Substitutions in a minibinder against a replication protein A 14 kDa subunit-like protein

The surface covered by the binder ran along a helix near the target's C-terminus and spread onto neighboring loops and strands, mixing nonpolar side chains with charged ones. The target was a replication protein A 14 kDa subunit-like protein from Deuterostomia, possibly a single domain of it.

Target sequence: MAEGQANPRVNASMLPRYEGCLVNLLGKVKSVDQNGTSFVLTSTDNIDIEILLPESLEDSVEGITEVIGSVCPNPRQINCHQYVNHGDIDMDLSLYDEAVKLSHEHEKFFPIMKTNSDNQ

Starting binder sequence: MSEIEELKELFKKLFKKFKKLAKRYKDPEIINFLFVDLMENFAEAFDDEKKKELAEEVKEEVLKEYFKQ

In silico complex, binder last:
Amino acid sequence: MAEGQANPRVNASMLPRYEGCLVNLLGKVKSVDQNGTSFVLTSTDNIDIEILLPESLEDSVEGITEVIGSVCPNPRQINCHQYVNHGDIDMDLSLYDEAVKLSHEHEKFFPIMKTNSDNQ
Amino acid sequence: MSEIEELKELFKKLFKKFKKLAKRYKDPEIINFLFVDLMENFAEAFDDEKKKELAEEVKEEVLKEYFKQ
Repeated sequence: MAEGQANPRVNASMLPRYEGCLVNLLGKVKSVDQNGTSFVLTSTDNIDIEILLPESLEDSVEGITEVIGSVCPNPRQINCHQYVNHGDIDMDLSLYDEAVKLSHEHEKFFPIMKTNSDNQ
Repeated sequence: MSEIEELKELFKKLFKKFKKLAKRYKDPEIINFLFVDLMENFAEAFDDEKKKELAEEVKEEVLKEYFKQ
């Protein structure tokens, strides 16, 4: 399809606009379900998002985590395709949120519809 | 205004914010990494190969300035 590998970086407030689309959501892990089939990620704009996993976790997930996944019809849930656990690092997530908001002013860089690569 | 000019403006705003924040930390490595990562993601978001090449040139120029100090 498209040669670009980047999925749009978003905060939680943006998720309703991205239903069915792949996004990159960064946040801090708040809790992990006892079954290991989901975890709660607190977004950079302080909204809890449930990350649904296709398989139970074998490893711990904690700290700053990036999630690449598709936004569910419930925009407080994401079907996880990939995640990168950065661990317990000291990062000012409010700065990241400001950066994401600035990028939203330029949303032509991040096409929402990913059915194909044509612009017509 | 072209999409490349809009990217330059976005990078300028991010530069100011990230550089200011990095100065507040004794070890700003993760802050600088995030700045680089965000710029890479924005530059790679273009769907046209010529625009991607131009965005890459802008990104490299901005990163050169960011790490100059």

Every structure here was predicted and every statement about binding was inferred from those predictions, with nothing measured. A script chose the substitutions, and each design was made from, and compared with, the best so far, called the parent sequence. The 69-residue starting binder could not be placed reliably on the target.

N41Q in the binder's second helix, with D47K in the loop after it, lowered predicted affinity. The first lengthened an amide side chain and the second reversed a charge. Neither complex had a dependable geometry, so contacts could not explain the drop.

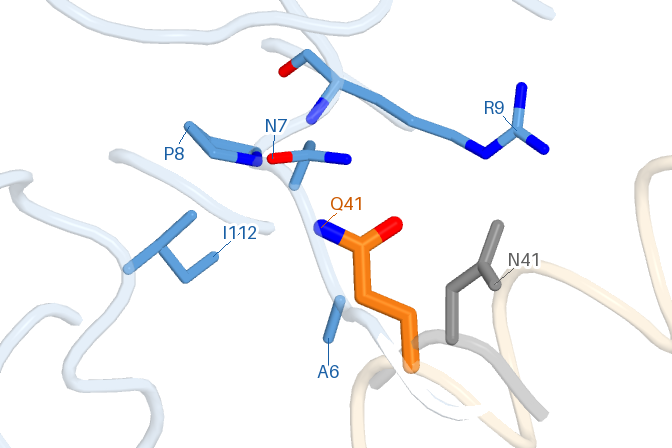
N41Q near target Ala6, Asn7, Pro8 and Arg9, with the old side chain gray, the new one orange and target residues blue. The close-ups each come from a single predicted structure, whose polar contacts are dashed; a bond that most other predictions lack is treated as absent in the text.

With L10M and L14F in the first helix, the modelled interaction got weaker. Both positions stayed nonpolar, one becoming more flexible and the other aromatic, but the binder's placement remained uncertain.

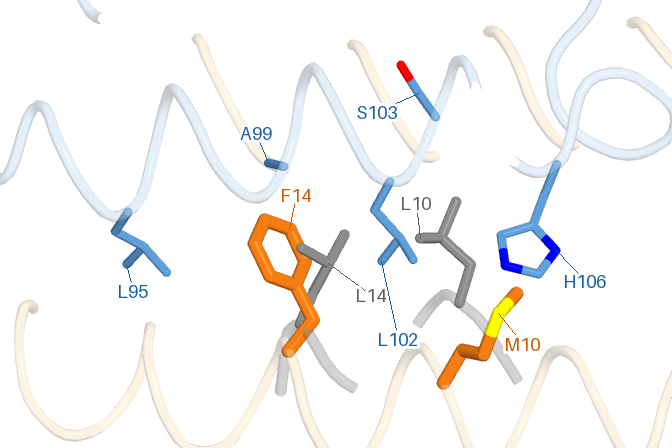
L10M and L14F with target Leu95, Ala99, Leu102, Ser103 and His106.

D47E made the binder less likely to bind, by the model. This loop substitution kept the negative charge and added one methylene, and it yielded no trustworthy contacts to interpret.

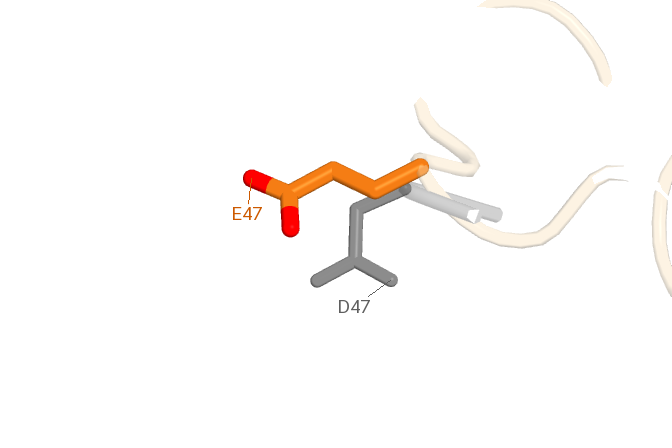
D47E, with the old binder overlaid on the new pose and no target residue near enough to draw.

For A45W, predicted affinity fell. Replacing a methyl group in the same loop with a large indole offered more nonpolar surface, yet the model still could not settle on a binding position.

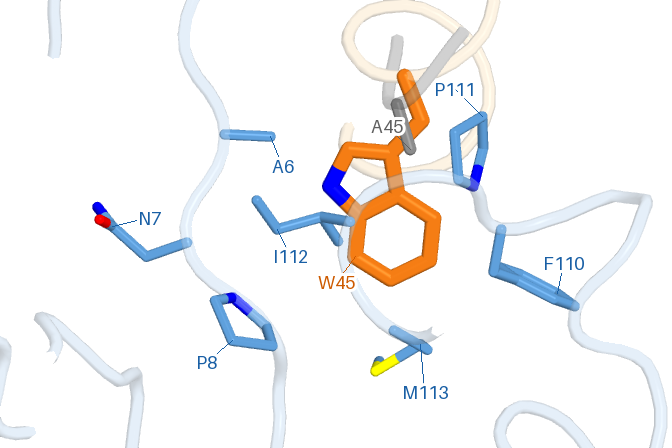
A45W with target Ala6 to Pro8 and Phe110 to Met113.

K17R, in the first helix, weakened the modelled interaction. The side chain remained long and positively charged, and the complex remained poorly defined.

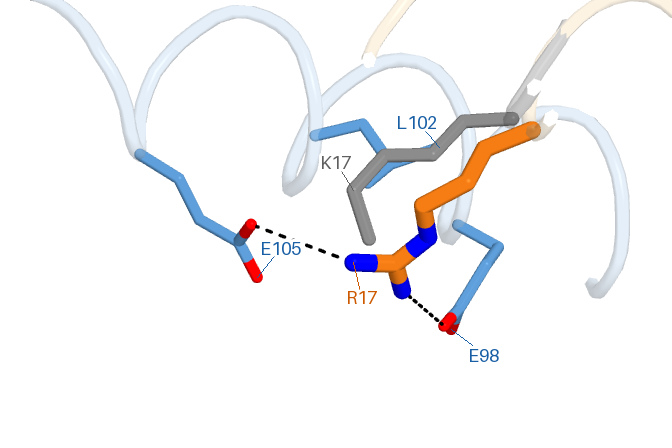
K17R with target Glu98, Leu102 and Glu105, the old binder overlaid on the new pose.

The pair F18L and N41F gave a lower predicted affinity. It took an aromatic ring out of the first helix and put one into the second. With no reliable structure, neither substitution could be singled out.

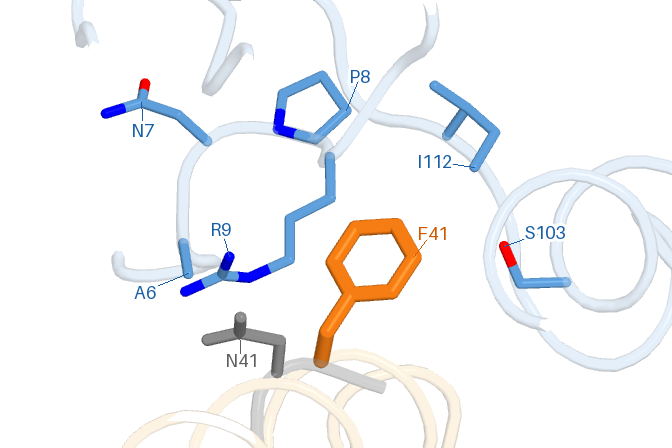
N41F with target Ala6 to Arg9, Ser103 and Ile112.

L10M combined with D37E was less likely to bind, by the model. These were conservative substitutions, one in each helix, and the uncertain placement gave no clue to the decline.

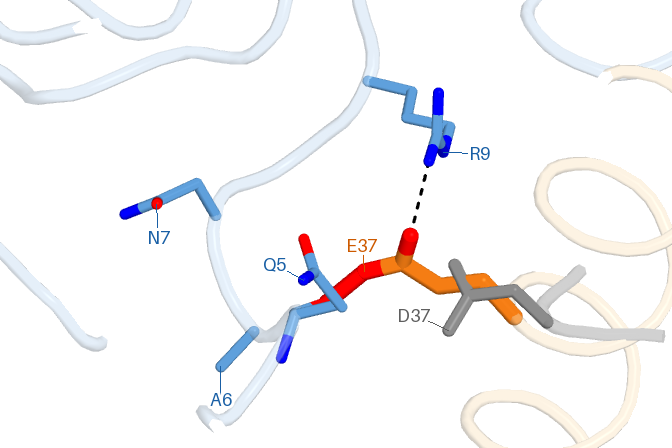
D37E with target Gln5, Ala6, Asn7 and Arg9, the old binder overlaid on the new pose.

When N41Q was paired with F46V, the modelled interaction got weaker. Valine removed an aromatic ring from the loop after the second helix, and again there was no dependable interface to examine.

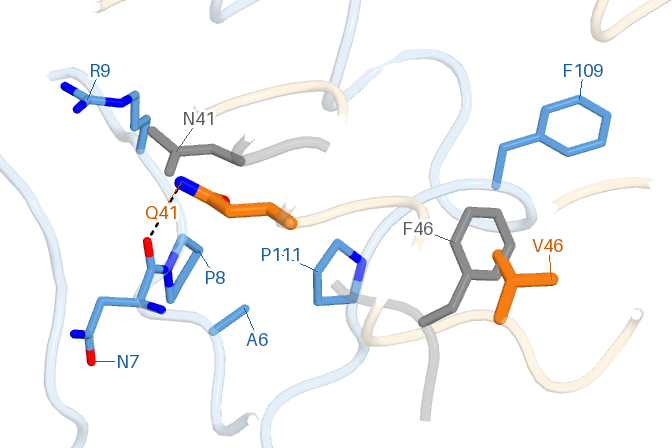
N41Q and F46V with target Ala6 to Arg9, Phe109 and Pro111.

L21F with A45G reduced predicted affinity. The first helix gained bulk and the loop gained flexibility, without fixing the binder in place. The starting binder was still the parent sequence.

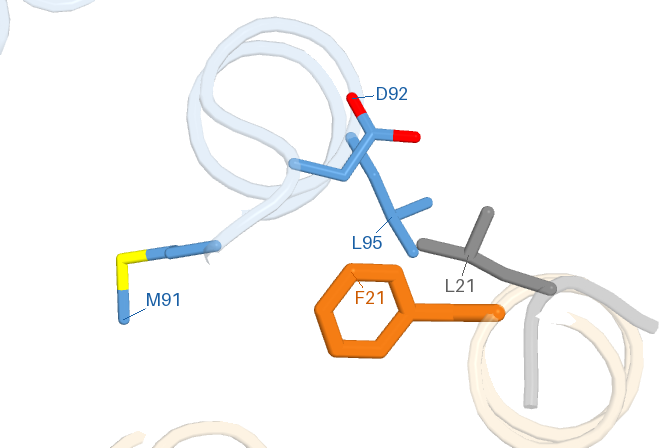
L21F with target Met91, Asp92 and Leu95.

With K17I, predicted affinity rose sharply. The binder now took a well-defined position, with Ile17 in its first helix resting against Leu95, Glu98 and Ala99 of the target helix. Leucine, alanine and the hydrocarbon stem of glutamate offer a largely nonpolar patch. Isoleucine probably covered it without the cost of partly burying a charge, which would also fit the earlier result with arginine. This design became the parent sequence.

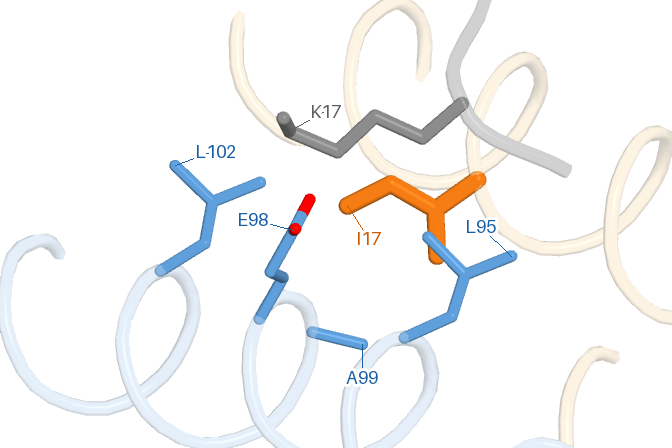
K17I with target Leu95, Glu98, Ala99 and Leu102.

L38H and A45Y together left the modelled interaction about as strong as before. In the second helix, Leu38 had only grazed target Arg9 and Ser103, whereas His38 lay against Arg9 and hydrogen-bonded to Tyr96. In the loop, Ala45 had brushed target Phe110 and Ile112, while Tyr45 leaned on Lys108 and Phe109.

Elsewhere, binder Glu6 gained a salt bridge to target Lys108, binder Leu7 shifted from Phe110 to Phe109, and binder Arg24 left Asp92 to pair with Asp90. Gains and losses may have cancelled, and the parent sequence was unchanged.

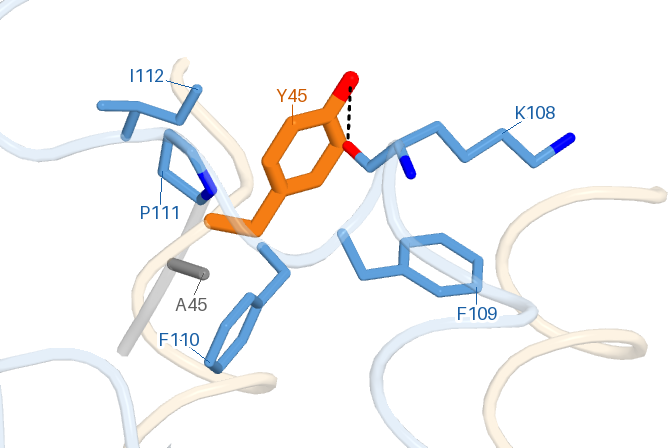
A45Y with target Lys108, Phe109, Phe110, Pro111 and Ile112.

L14F with N41R strengthened the modelled interaction. Phe14 kept the leucine's contacts with target Ala99 and Leu102 and extended to Ser103. Asn41 had touched target Ala6, and Arg41 retained that contact, reached Phe110 and hydrogen-bonded to the backbone of Asn7, although it brought a positive charge close to target Arg9. Binder Arg24 again exchanged Asp92 for Asp90.

Broader coverage of the helix and a hydrogen bond to the N-terminal loop plausibly outweighed the repulsion. The credit could not be divided, and L14F had earlier been part of a design with lower predicted affinity, alongside L10M and with Lys17 still present. Both substitutions entered the parent sequence.

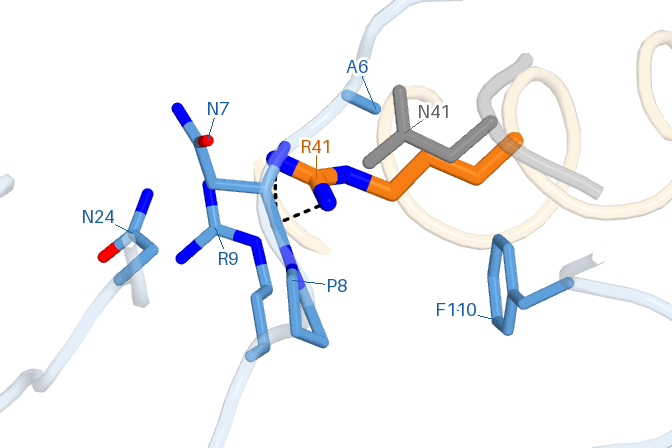
N41R with target Ala6 to Arg9, Asn24 and Phe110.

L7M and I17V, both in the first helix, made the binder far less likely to bind, by the model. Leu7 had made only glancing contact with target Phe109, while Ile17 had sat against Leu95, Glu98 and Ala99. After the substitutions, the binder could no longer be placed reliably. The shorter valine may have covered that patch too poorly, though an effect of Met7 could not be excluded.

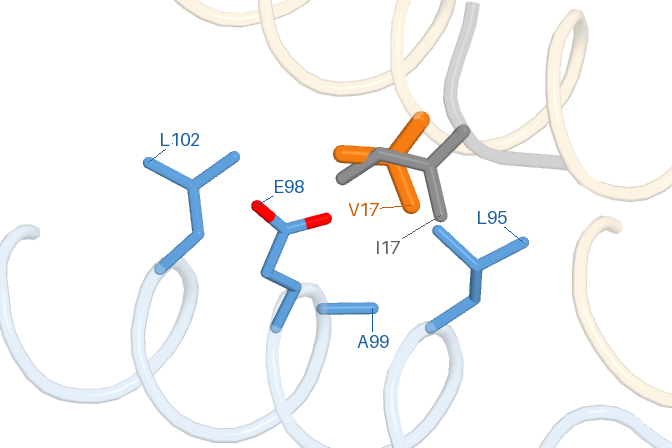
I17V with target Leu95, Glu98, Ala99 and Leu102.

For Y25R with F42W, predicted affinity fell steeply. Tyr25, in the loop between the binder's helices, had lain against target Asp90 and hydrogen-bonded to the backbone of Asp90 and Met91. Arg25 touched Ile89 and Asp90 but lost the bond to Met91. Phe42, in the second helix, had nestled among target Ser103, His106, Phe109 and Phe110. Trp42 kept only the packing against Phe110, while hydrogen-bonding to the backbone of Phe109.

Binder Leu34 also picked up target Glu66. The indole may have been too large for its site, but either substitution could have driven the fall.

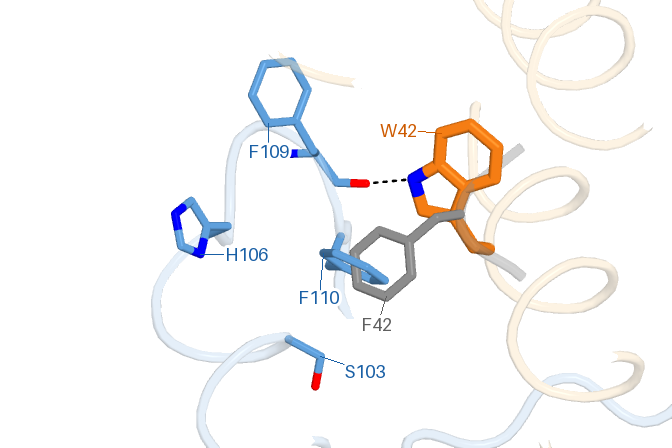
F42W with target Ser103, His106, Phe109 and Phe110.

I30L and L38F, both in the second helix, raised predicted affinity. Leu30 kept the isoleucine's contact with target His86 and gave up Ile89. Leu38 had rested only on target Arg9, while Phe38 also reached Tyr96, Ala99, Val100 and Ser103. The ring seemed to fill a mostly nonpolar space that leucine had left open, making it the likelier contributor, although it was never tried alone. Both substitutions were carried into the parent sequence.

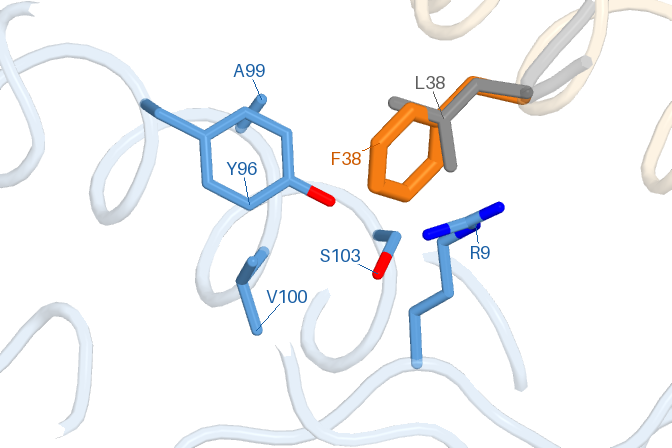
L38F with target Arg9, Tyr96, Ala99, Val100 and Ser103.

Under F42V, the modelled interaction got weaker. In this parent sequence, Phe42 had touched target Ser103, His106, Glu107, Phe110 and Met113, whereas valine reached only Phe109 and Phe110. Binder Leu7 lost Phe110, and Ala45 lost Phe110 and Met113. New contacts from binder Leu10 to Phe109 and Phe14 to Phe110, plus a salt bridge from Glu6 to Lys108, did not compensate. Valine was probably too small to hold this end of the interface in the same arrangement, and Phe42 stayed.

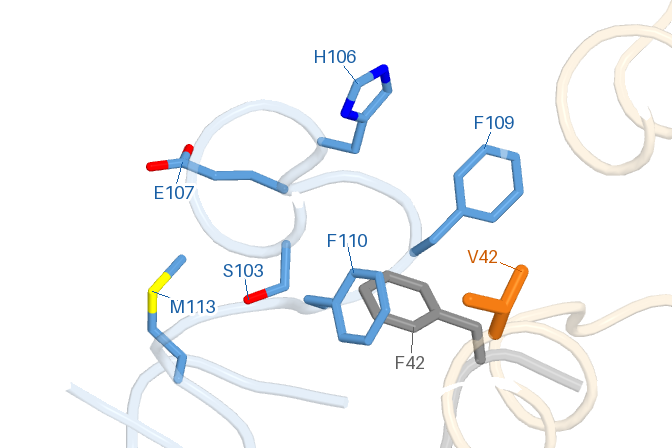
F42V with target Ser103, His106, Glu107, Phe109, Phe110 and Met113.

The best design overall carried L14F, K17I, I30L, L38F and N41R. Its interface was predicted with confidence, and by the model it was far more likely to bind than the starting binder.

Final binder sequence: MSEIEELKELFKKFFKIFKKLAKRYKDPELINFLFVDFMERFAEAFDDEKKKELAEEVKEEVLKEYFKQ

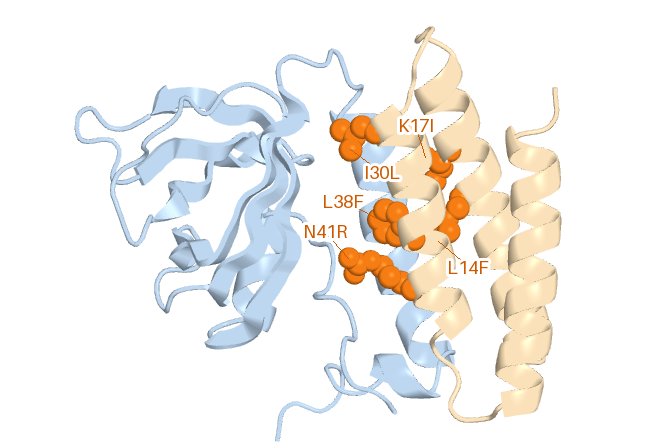
The whole final complex, with the target pale blue, the binder pale orange and side chains that differ from the start as orange spheres.

The predictions favored a continuous nonpolar face along the target helix. The clearest preference was for isoleucine at binder position 17, against target Leu95, Glu98 and Ala99. Binder Phe14, Phe18, Leu21 and Phe38 extended that cover from Tyr96 to Ser103, with the support for Phe14 and Phe38 coming from paired substitutions. Position 42 favored phenylalanine, between target His106 and Phe110.

Around this core, the favored design made polar contacts with the target's loops. Binder Arg24 paired with Asp90 and binder Asp37 with Arg9, while Tyr25 hydrogen-bonded to the backbone of Asp90 and Met91, and Arg41 to that of Asn7. The predictions argued against a positive charge at position 17 and a small side chain at 42. Less certainly, because each came with a second substitution, they also disfavored valine at 17, arginine at 25 and tryptophan at 42.